The surface that this nanobody covered on 2-iminobutanoate/2-iminopropanoate deaminase from Acidobacteriota was mainly helical, with a small hydrophobic patch, charged residues along its edge and a loop to one side. A model predicted every structure and every effect on binding described here; none was measured.

Target: MNLMKSARTKQSLVLAALITLSASATAFAQNKVIGFTKGTPLSEGYIAGNTLYIAGHIGTDAQGKVIGIDITQQTTNAIVAVKKVIEDAGFQDADIVSVTIYVTDLNDVPAMNAVYKKLIPDPKPARATVQVAGLIGGAKIEISAIAVKH

Starting nanobody: QVQLQESGGGLVQPGGSLRLSCAASGFISKFDSMNWVRQAPGEGREWVSSIWPSFDVTYYADSVKGRFTIARDNVKNTLYLLMDSLKSDDTAVYYCARAPINRRYGRLVYESWGQGTQVTVSS

In silico complex, binder last:
Amino acid sequence: MNLMKSARTKQSLVLAALITLSASATAFAQNKVIGFTKGTPLSEGYIAGNTLYIAGHIGTDAQGKVIGIDITQQTTNAIVAVKKVIEDAGFQDADIVSVTIYVTDLNDVPAMNAVYKKLIPDPKPARATVQVAGLIGGAKIEISAIAVKH
Amino acid sequence: QVQLQESGGGLVQPGGSLRLSCAASGFISKFDSMNWVRQAPGEGREWVSSIWPSFDVTYYADSVKGRFTIARDNVKNTLYLLMDSLKSDDTAVYYCARAPINRRYGRLVYESWGQGTQVTVSS
């Protein structure tokens, strides 16, 4: 920027116009992807047409830990993270049409359901609930979802 | 940035009660958890209680369950901790803290802290 001292007045006008055009194009591109960071293996949400694909989310405490928090707290935090992706994408919770729930212990499903019923609006989306051998970070639950804009 | 200010601490005898307050200046998002965390002398910080105000859910550490109640007044933008049946082990500095949900799993971080209020339980 400071290397253009000899032509700053004329190039400032041209640079401002180019920056304005670039900012407009960049704004449109950002609406397709939620929460991607370069060097990471996933986007937290991905919009394709009227459909939002929501990455799996675990639930942590406020220190990023899953150890020592129970299934009801982990479920709450996972669902709230999913809701945050939905809001950031310009969708609504009522747009959720499909949910996949991964648990490490099917005995946790009744307690998980109590939280889920409170936080997910009616009509409830289609859902799969499966037990897996393990989840990242030692989590008890991971939740992914698909939302479709009406 | 949200600023948080605790009040209501003091000296109380075992079995007594206190109400802590945390006034927030600034916007509390529906995706913010609000928390009480305490630190006894020479110890690390210990989570006490959380509320998700927009989702009407509360959580408590086992050490305080049944004795403490977390609540929020949305009009006053104030978080409360009602502490009953206080014990000497409850002696600590009590902090309120805001922790927004991080969409990326494994990364919840306390982003705003109050300066703390001292609670001392002794005869």
């Amino acid at each position: 920027m400071n290397l253009m001292k000899s032509a700053r007045t004329k190039q400032s006008l041209v640079l401002a116009a180019l920056i304005t055009l670039s900012a407009s194009a960049t704004a449109f591109a950002q609406n397709k992807v939620i929460g991607f960071t370069k060097g990471t293996p996933l986007s937290e949400g991905y919009i394709a047409g009227n459909t939002l694909y929501i990455a799996g989310h675990i639930g942590t405490d406020a220190q990023g830990k899953v150890i020592g928090i129970d299934i009801t707290q982990q479920t709450t935090n996972a669902i709230v993270a999913v809701k945050k992706v939905i809001e950031d994408a310009g969708f609504q919770d009522a747009d959720i049409v499909s949910v996949t729930i991964y648990v490490t212990d099917l005995n946790d499903v009744p307690a998980m359901n109590a939280v889920y019923k409170k936080l997910i609006p009616d009509p409830k989306p289609a859902r799969a609930t499966v037990q897996v051998a393990g989840l990242i970070g030692g989590a008890k639950i991971e939740i992914s979802a698909i939302a479709v804009k009406h | 940035q949200v600023q948080l200010q605790e009040s209501g601490g003091g000296l109380v005898q075992p079995g007594g009660s206190l109400r802590l307050s945390c006034a927030a200046s600034g916007f509390i998002s529906k995706f913010d958890s609000m928390n009480w965390v305490r630190q006894a002398p020479g110890e690390g910080r210990e989570w006490v209680s959380s509320i998700w105000p927009s989702f009407d859910v509360t959580y408590y550490a086992d050490s305080v369950k049944g004795r403490f109640t977390i609540a929020r007044d949305n009009v006053k933008n104030t978080l409360y901790l009602l502490m009953d049946s206080l014990k000497s082990d409850d002696t600590a500095v009590y902090y309120c803290a805001r922790a927004p949900i991080n969409r990326r799993y494994g990364r919840l971080v306390y982003e705003s802290w109050g300066q703390g209020t001292q609670v001392t339980v002794s005869s």

Residues are numbered sequentially along each chain, not by an antibody scheme, and are the nanobody's unless marked as the target's. Initially, W52 and F55 of CDR2 and I101 of CDR3 surrounded target V80. K30 of CDR1 paired with target E87, while the far end of CDR3 followed the loop around target A62.

## Candidate 1: R103→S/Y105→N/V109→R

Predicted affinity rose with these CDR3 replacements. R103 had formed salt bridges with target E44 and D88, but close to the positive charge of target K84. Serine hydrogen-bonded to target D88, plausibly without that repulsion. N105 gave up the tyrosine's contact with target I136, and R109 lost a backbone hydrogen bond to target A62. No single replacement could be credited, and all three entered the incumbent, the best design so far.

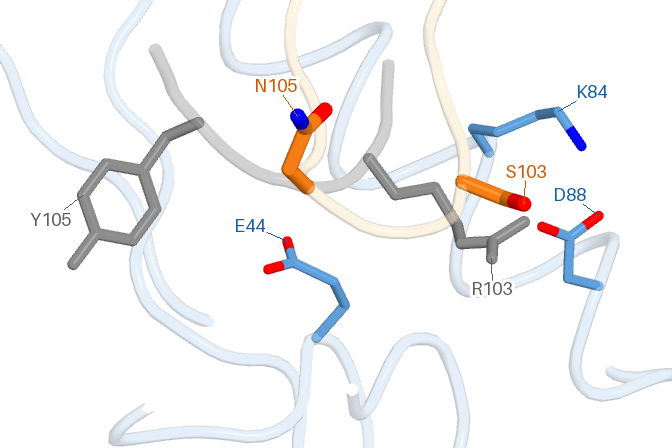
R103→S and Y105→N near target E44, K84 and D88 (blue), with the old side chains (gray) overlaid on the pose of the new ones (orange). Throughout, dashed lines are the polar contacts of just the one model drawn; some don't hold up in repeat predictions, and the text doesn't count them.

## Candidate 2: P100→A

This CDR3 replacement was strongly favored by the calculation and was carried forward in the incumbent. Neither residue made steady contact with the target, but S103 gained a hydrogen bond to target K84 and the G106 backbone gained one to target E44, while W52 lost its bond to target N77. Removing proline's backbone constraint probably let the loop settle better.

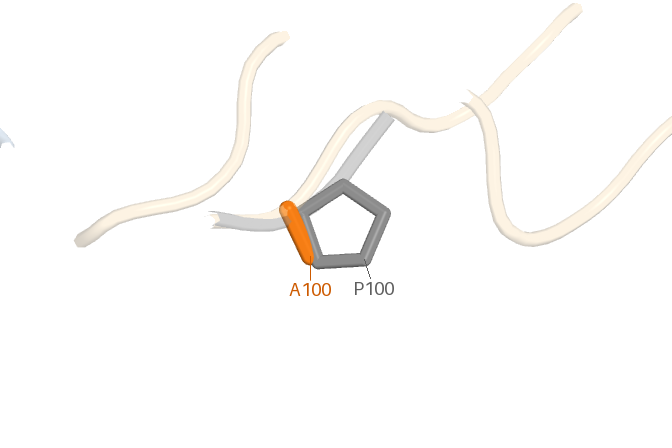
P100→A, with no target residue near enough to be drawn.

## Candidate 3: R109→P

Proline late in CDR3 made predicted affinity fall sharply. The arginine had only brushed target D61, A62 and G64, yet the candidate could not be placed reliably. Proline may have distorted the backbone beside this target loop.

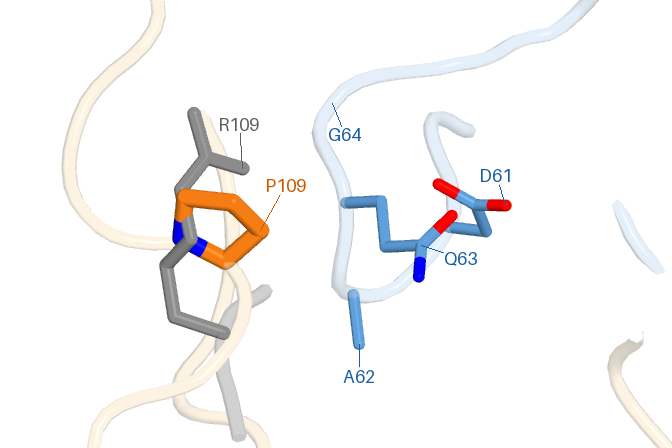
R109→P beside target D61, A62, Q63 and G64.

## Candidate 4: D56→Y/Y59→H/Y110→F

This combination was predicted to bind more weakly than the incumbent. In CDR2, Y56 lost the backbone hydrogen bond to target K118, and H59 kept the bond to target T76 but not to target T72. In CDR3, F110 shifted toward target V66 and I67, and S103 lost its hydrogen bonds. The new hydrophobic contacts apparently did not cover these losses.

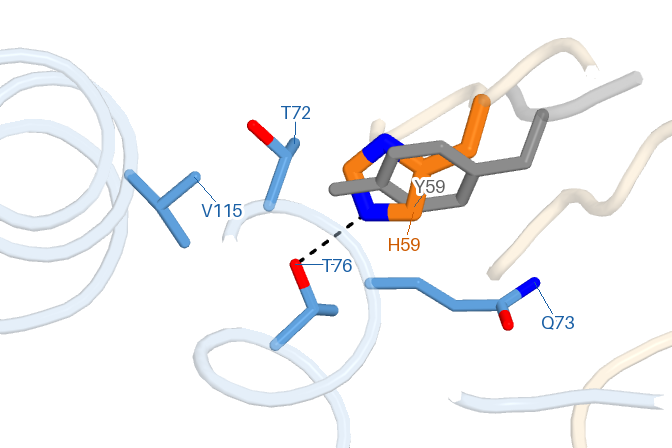
Y59→H among target T72, Q73, T76 and V115.

## Candidate 5: A100→P/R104→F/N105→Y

The calculation strongly disfavored this set of CDR3 replacements. F104 remained as peripheral as the arginine, while Y105 gained contact with target L42 and a backbone hydrogen bond to target E44. However, S103 let go of target K84 and D88, possibly because the restored proline constrained the loop.

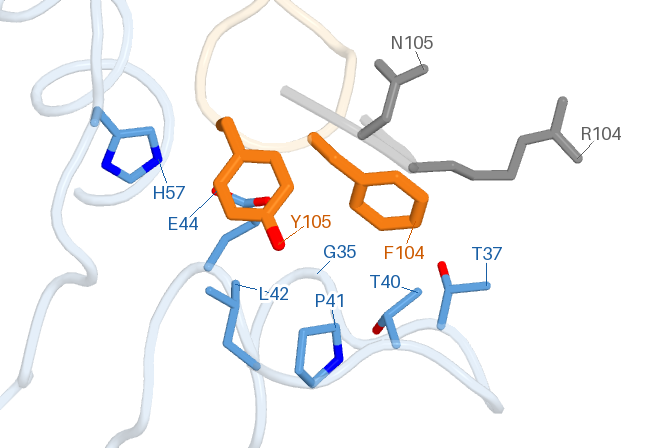
R104→F and N105→Y near target T40, L42 and E44, with the old binder overlaid on the new pose.

## Candidate 6: S33→E

Glutamate in CDR1 was expected to hurt considerably. Serine had made no lasting target contact, and E33 only grazed target A62 and N77, while framework W47 lost contact with target Q73. An unpaired charge at the interface may have been costly to strip of water.

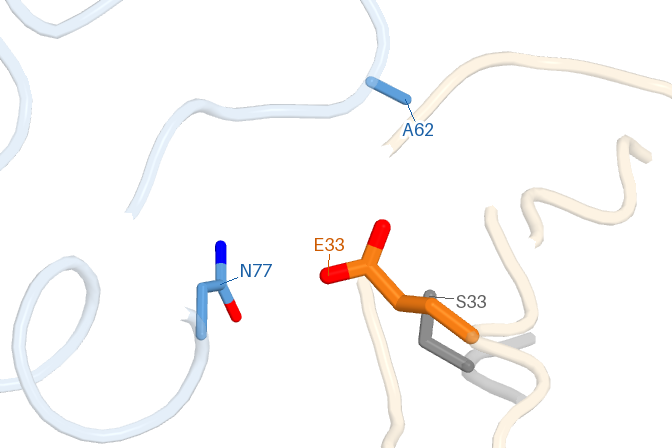
S33→E near target A62 and N77.

## Candidate 7: D56→M

Predicted affinity fell with methionine at this CDR2 position. The backbone hydrogen bond to target K118 survived, so the contacts did not explain the drop. Aspartate may have offered a longer-range attraction to the lysine that neither methionine nor the earlier tyrosine could supply.

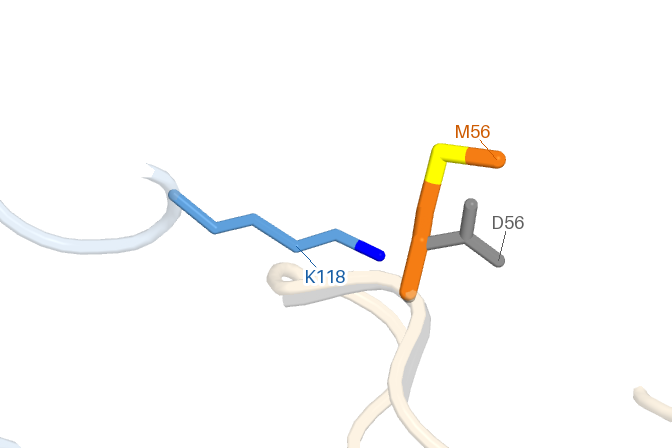
D56→M beside target K118.

## Candidate 8: L108→R

This CDR3 replacement was disfavored by the calculation. Leucine had rested against target D61 and A62. Arginine added hydrogen bonds to target N77 and the backbone of target T60, but G106 lost its bond to target E44, suggesting that fitting the longer side chain disturbed the loop.

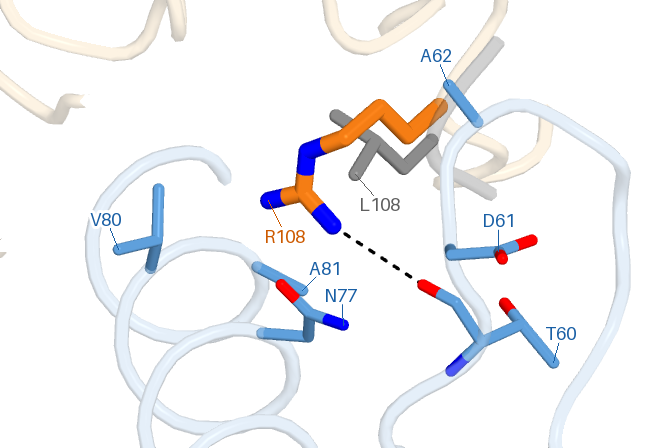
L108→R near target T60, D61, A62 and N77.

## Candidate 9: Y59→R

With arginine here in CDR2, the nanobody was predicted to bind much more weakly. Tyrosine had lain across target T72, Q73 and T76, hydrogen-bonding to both threonines. Arginine kept only a contact with target T72, and its flexible chain seemed a poor substitute for the flat ring and hydroxyl.

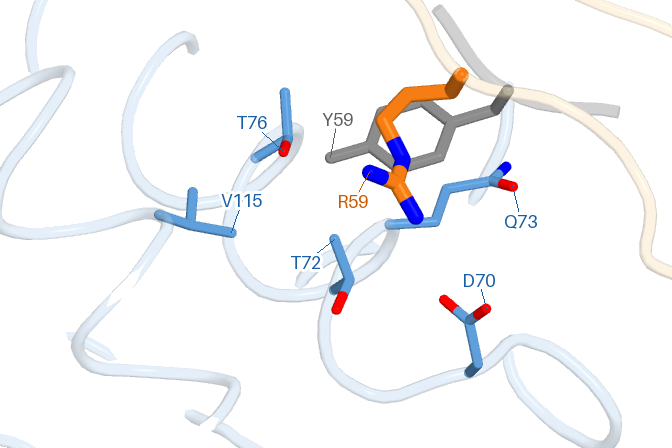
Y59→R near target T72, Q73 and T76.

## Candidate 10: Y110→F

Removing this CDR3 hydroxyl caused a large fall in predicted affinity. The ring moved from target A62 and Q63 toward target D61 and V66, and the hydrogen bonds of S103 and G106 disappeared. S103 had also lost its bonds in candidate 4, so tyrosine probably helped position the whole loop. That candidate's smaller drop suggested that its replacements were not simply additive.

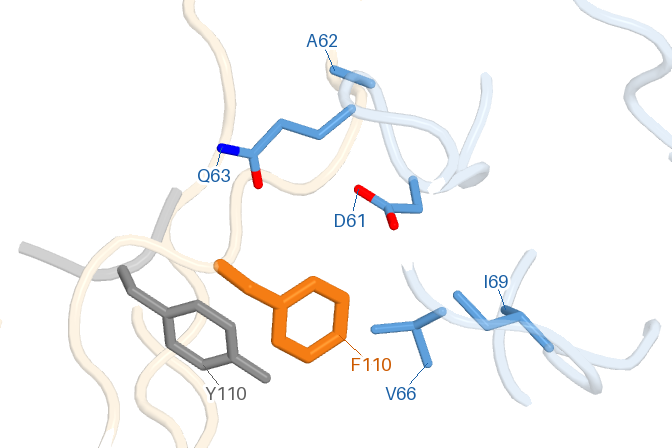
Y110→F near target D61, A62, Q63 and V66.

## Candidate 11: W52→S/I101→Y/R104→Y

Together these replacements were expected to hurt badly, and no dependable complex emerged. W52 had covered target T76 and V80, and I101 had met target V80, A81 and K84. Shrinking one and enlarging the other may have spoiled the central fit, although neither was separated from the change at the peripheral R104.

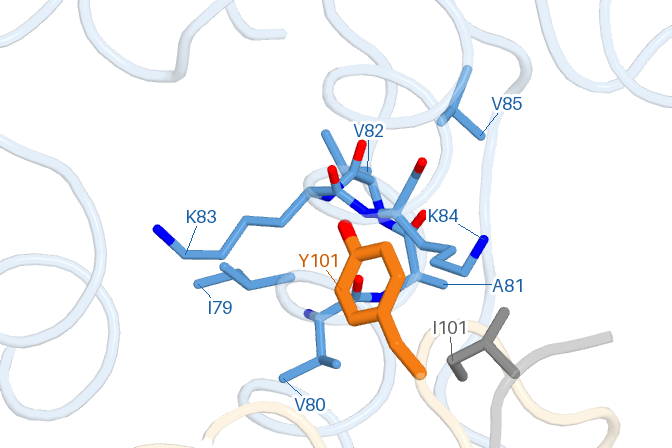
I101→Y overlaid on the earlier design's pose, near target V80, A81 and K84.

## Candidate 12: A100→P/N105→G/R109→T

Predicted affinity dropped steeply for this CDR3 combination. G105 gained a backbone hydrogen bond to target E44, and T109 stayed in light contact with target A62. The bonds from S103 to target K84 and from G106 to target E44, both gained with A100, were lost, making proline the likeliest cause.

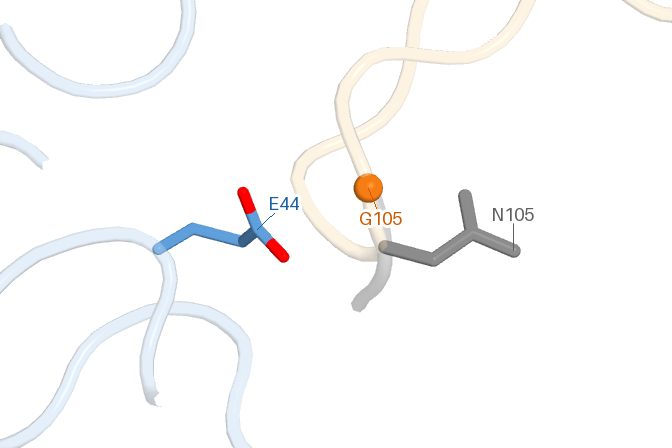
N105→G beside target E44.

## Candidate 13: W52→E/V57→E/R109→Y

The calculation heavily disfavored this candidate and left its placement uncertain. In CDR2, W52 had lain against target T76 and V80, and V57 against target K118, whereas R109 had been marginal. Glutamate would be a poor cover for a hydrophobic patch, but no reliable new contacts were available to test that explanation.

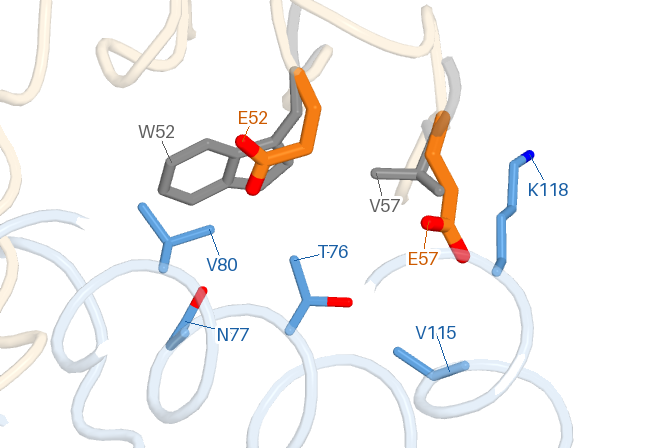
W52→E and V57→E overlaid on the earlier design's pose, near target T76, V80 and K118.

## Candidate 14: S103→R/N105→G/R109→P

Far weaker binding was predicted for these CDR3 replacements, with no trustworthy binding geometry. They removed the serine that bonded to target K84 and D88, but P109 alone had already unsettled candidate 3 and may have been enough here.

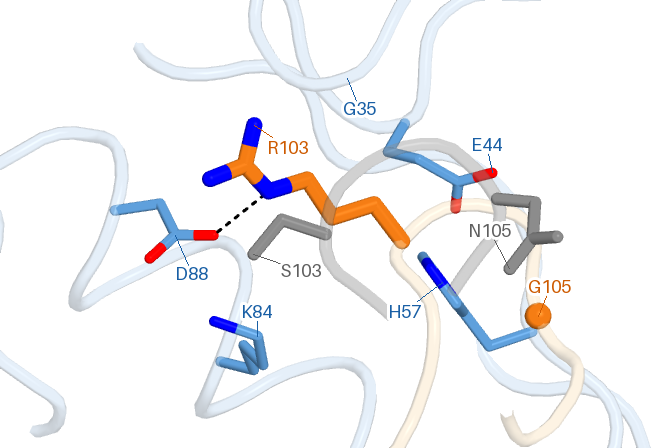
S103→R and N105→G near target E44, K84 and D88.

## Candidate 15: I101→L/S103→R/R107→W

This CDR3 set lowered predicted affinity greatly. L101 kept isoleucine's partners, and W107 settled against target I58 and T60, which arginine had only skimmed. R103, however, traded serine's hydrogen bonds for a positive charge beside target K84, and G106 lost its bond to target E44. These changes probably outweighed the added packing.

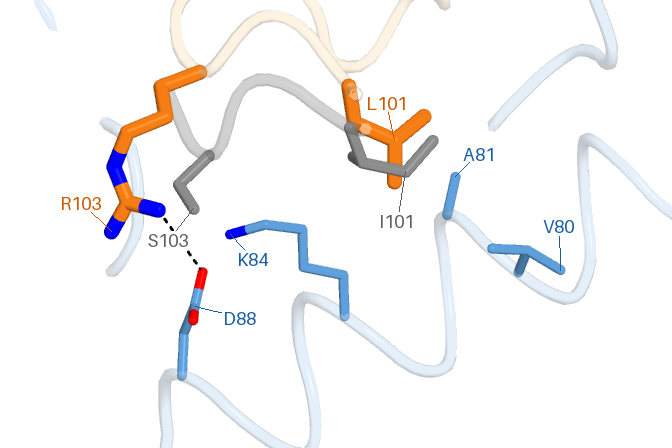
I101→L and S103→R near target V80, A81, K84 and D88.

## Candidate 16: S103→R/N105→R/R109→G

These replacements, all in CDR3, were strongly disfavored by the calculation. R105 and G109 stayed marginal. R103 formed a salt bridge with target D88 but again approached target K84, while the links from K30 to target E87 and from G106 to target E44 broke. The new salt bridge was apparently too little compensation.

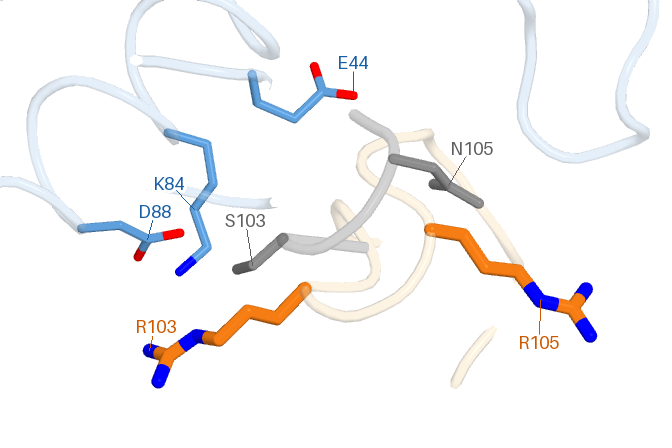
S103→R and N105→R near target E44, K84 and D88.

## What the predictions favored

The best design was candidate 2, carrying P100→A/R103→S/Y105→N/V109→R. It had a confidently modelled interface and was predicted to bind far more tightly than the starting nanobody.

Final nanobody: QVQLQESGGGLVQPGGSLRLSCAASGFISKFDSMNWVRQAPGEGREWVSSIWPSFDVTYYADSVKGRFTIARDNVKNTLYLLMDSLKSDDTAVYYCARAAINSRNGRLRYESWGQGTQVTVSS

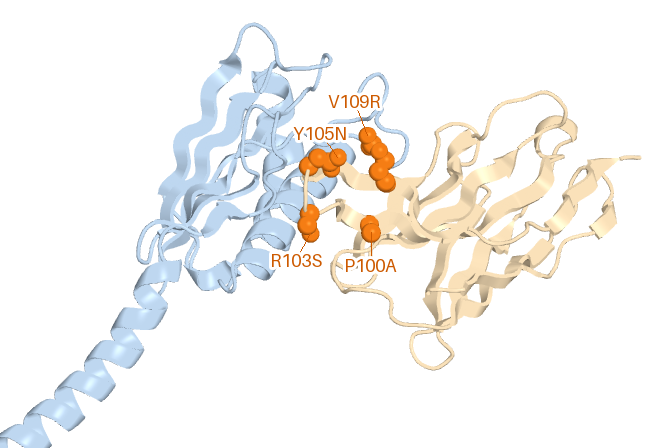
The final complex, with the target in pale blue, the nanobody in pale orange and the side chains changed from the start as orange spheres.

The favored interface surrounded target V80 with aromatic or aliphatic side chains at F31, W52, F55 and I101, although none was tested alone. At its edges, K30 paired with target E87, and aspartate was preferred at position 56 near target K118. Single replacements supported tyrosine at 59 against target T72 and T76, and leucine at 108 and tyrosine at 110 against the loop around target A62.

In CDR3, the predictions favored alanine over proline at 100 and, on the evidence of combined replacements only, a small neutral hydrogen-bonding residue at 103 between target K84 and D88. They argued against proline at 109, glutamate at 33, arginine at 59, 103 or 108, and new contacts gained at the expense of the hydrogen bonds from S103 and G106.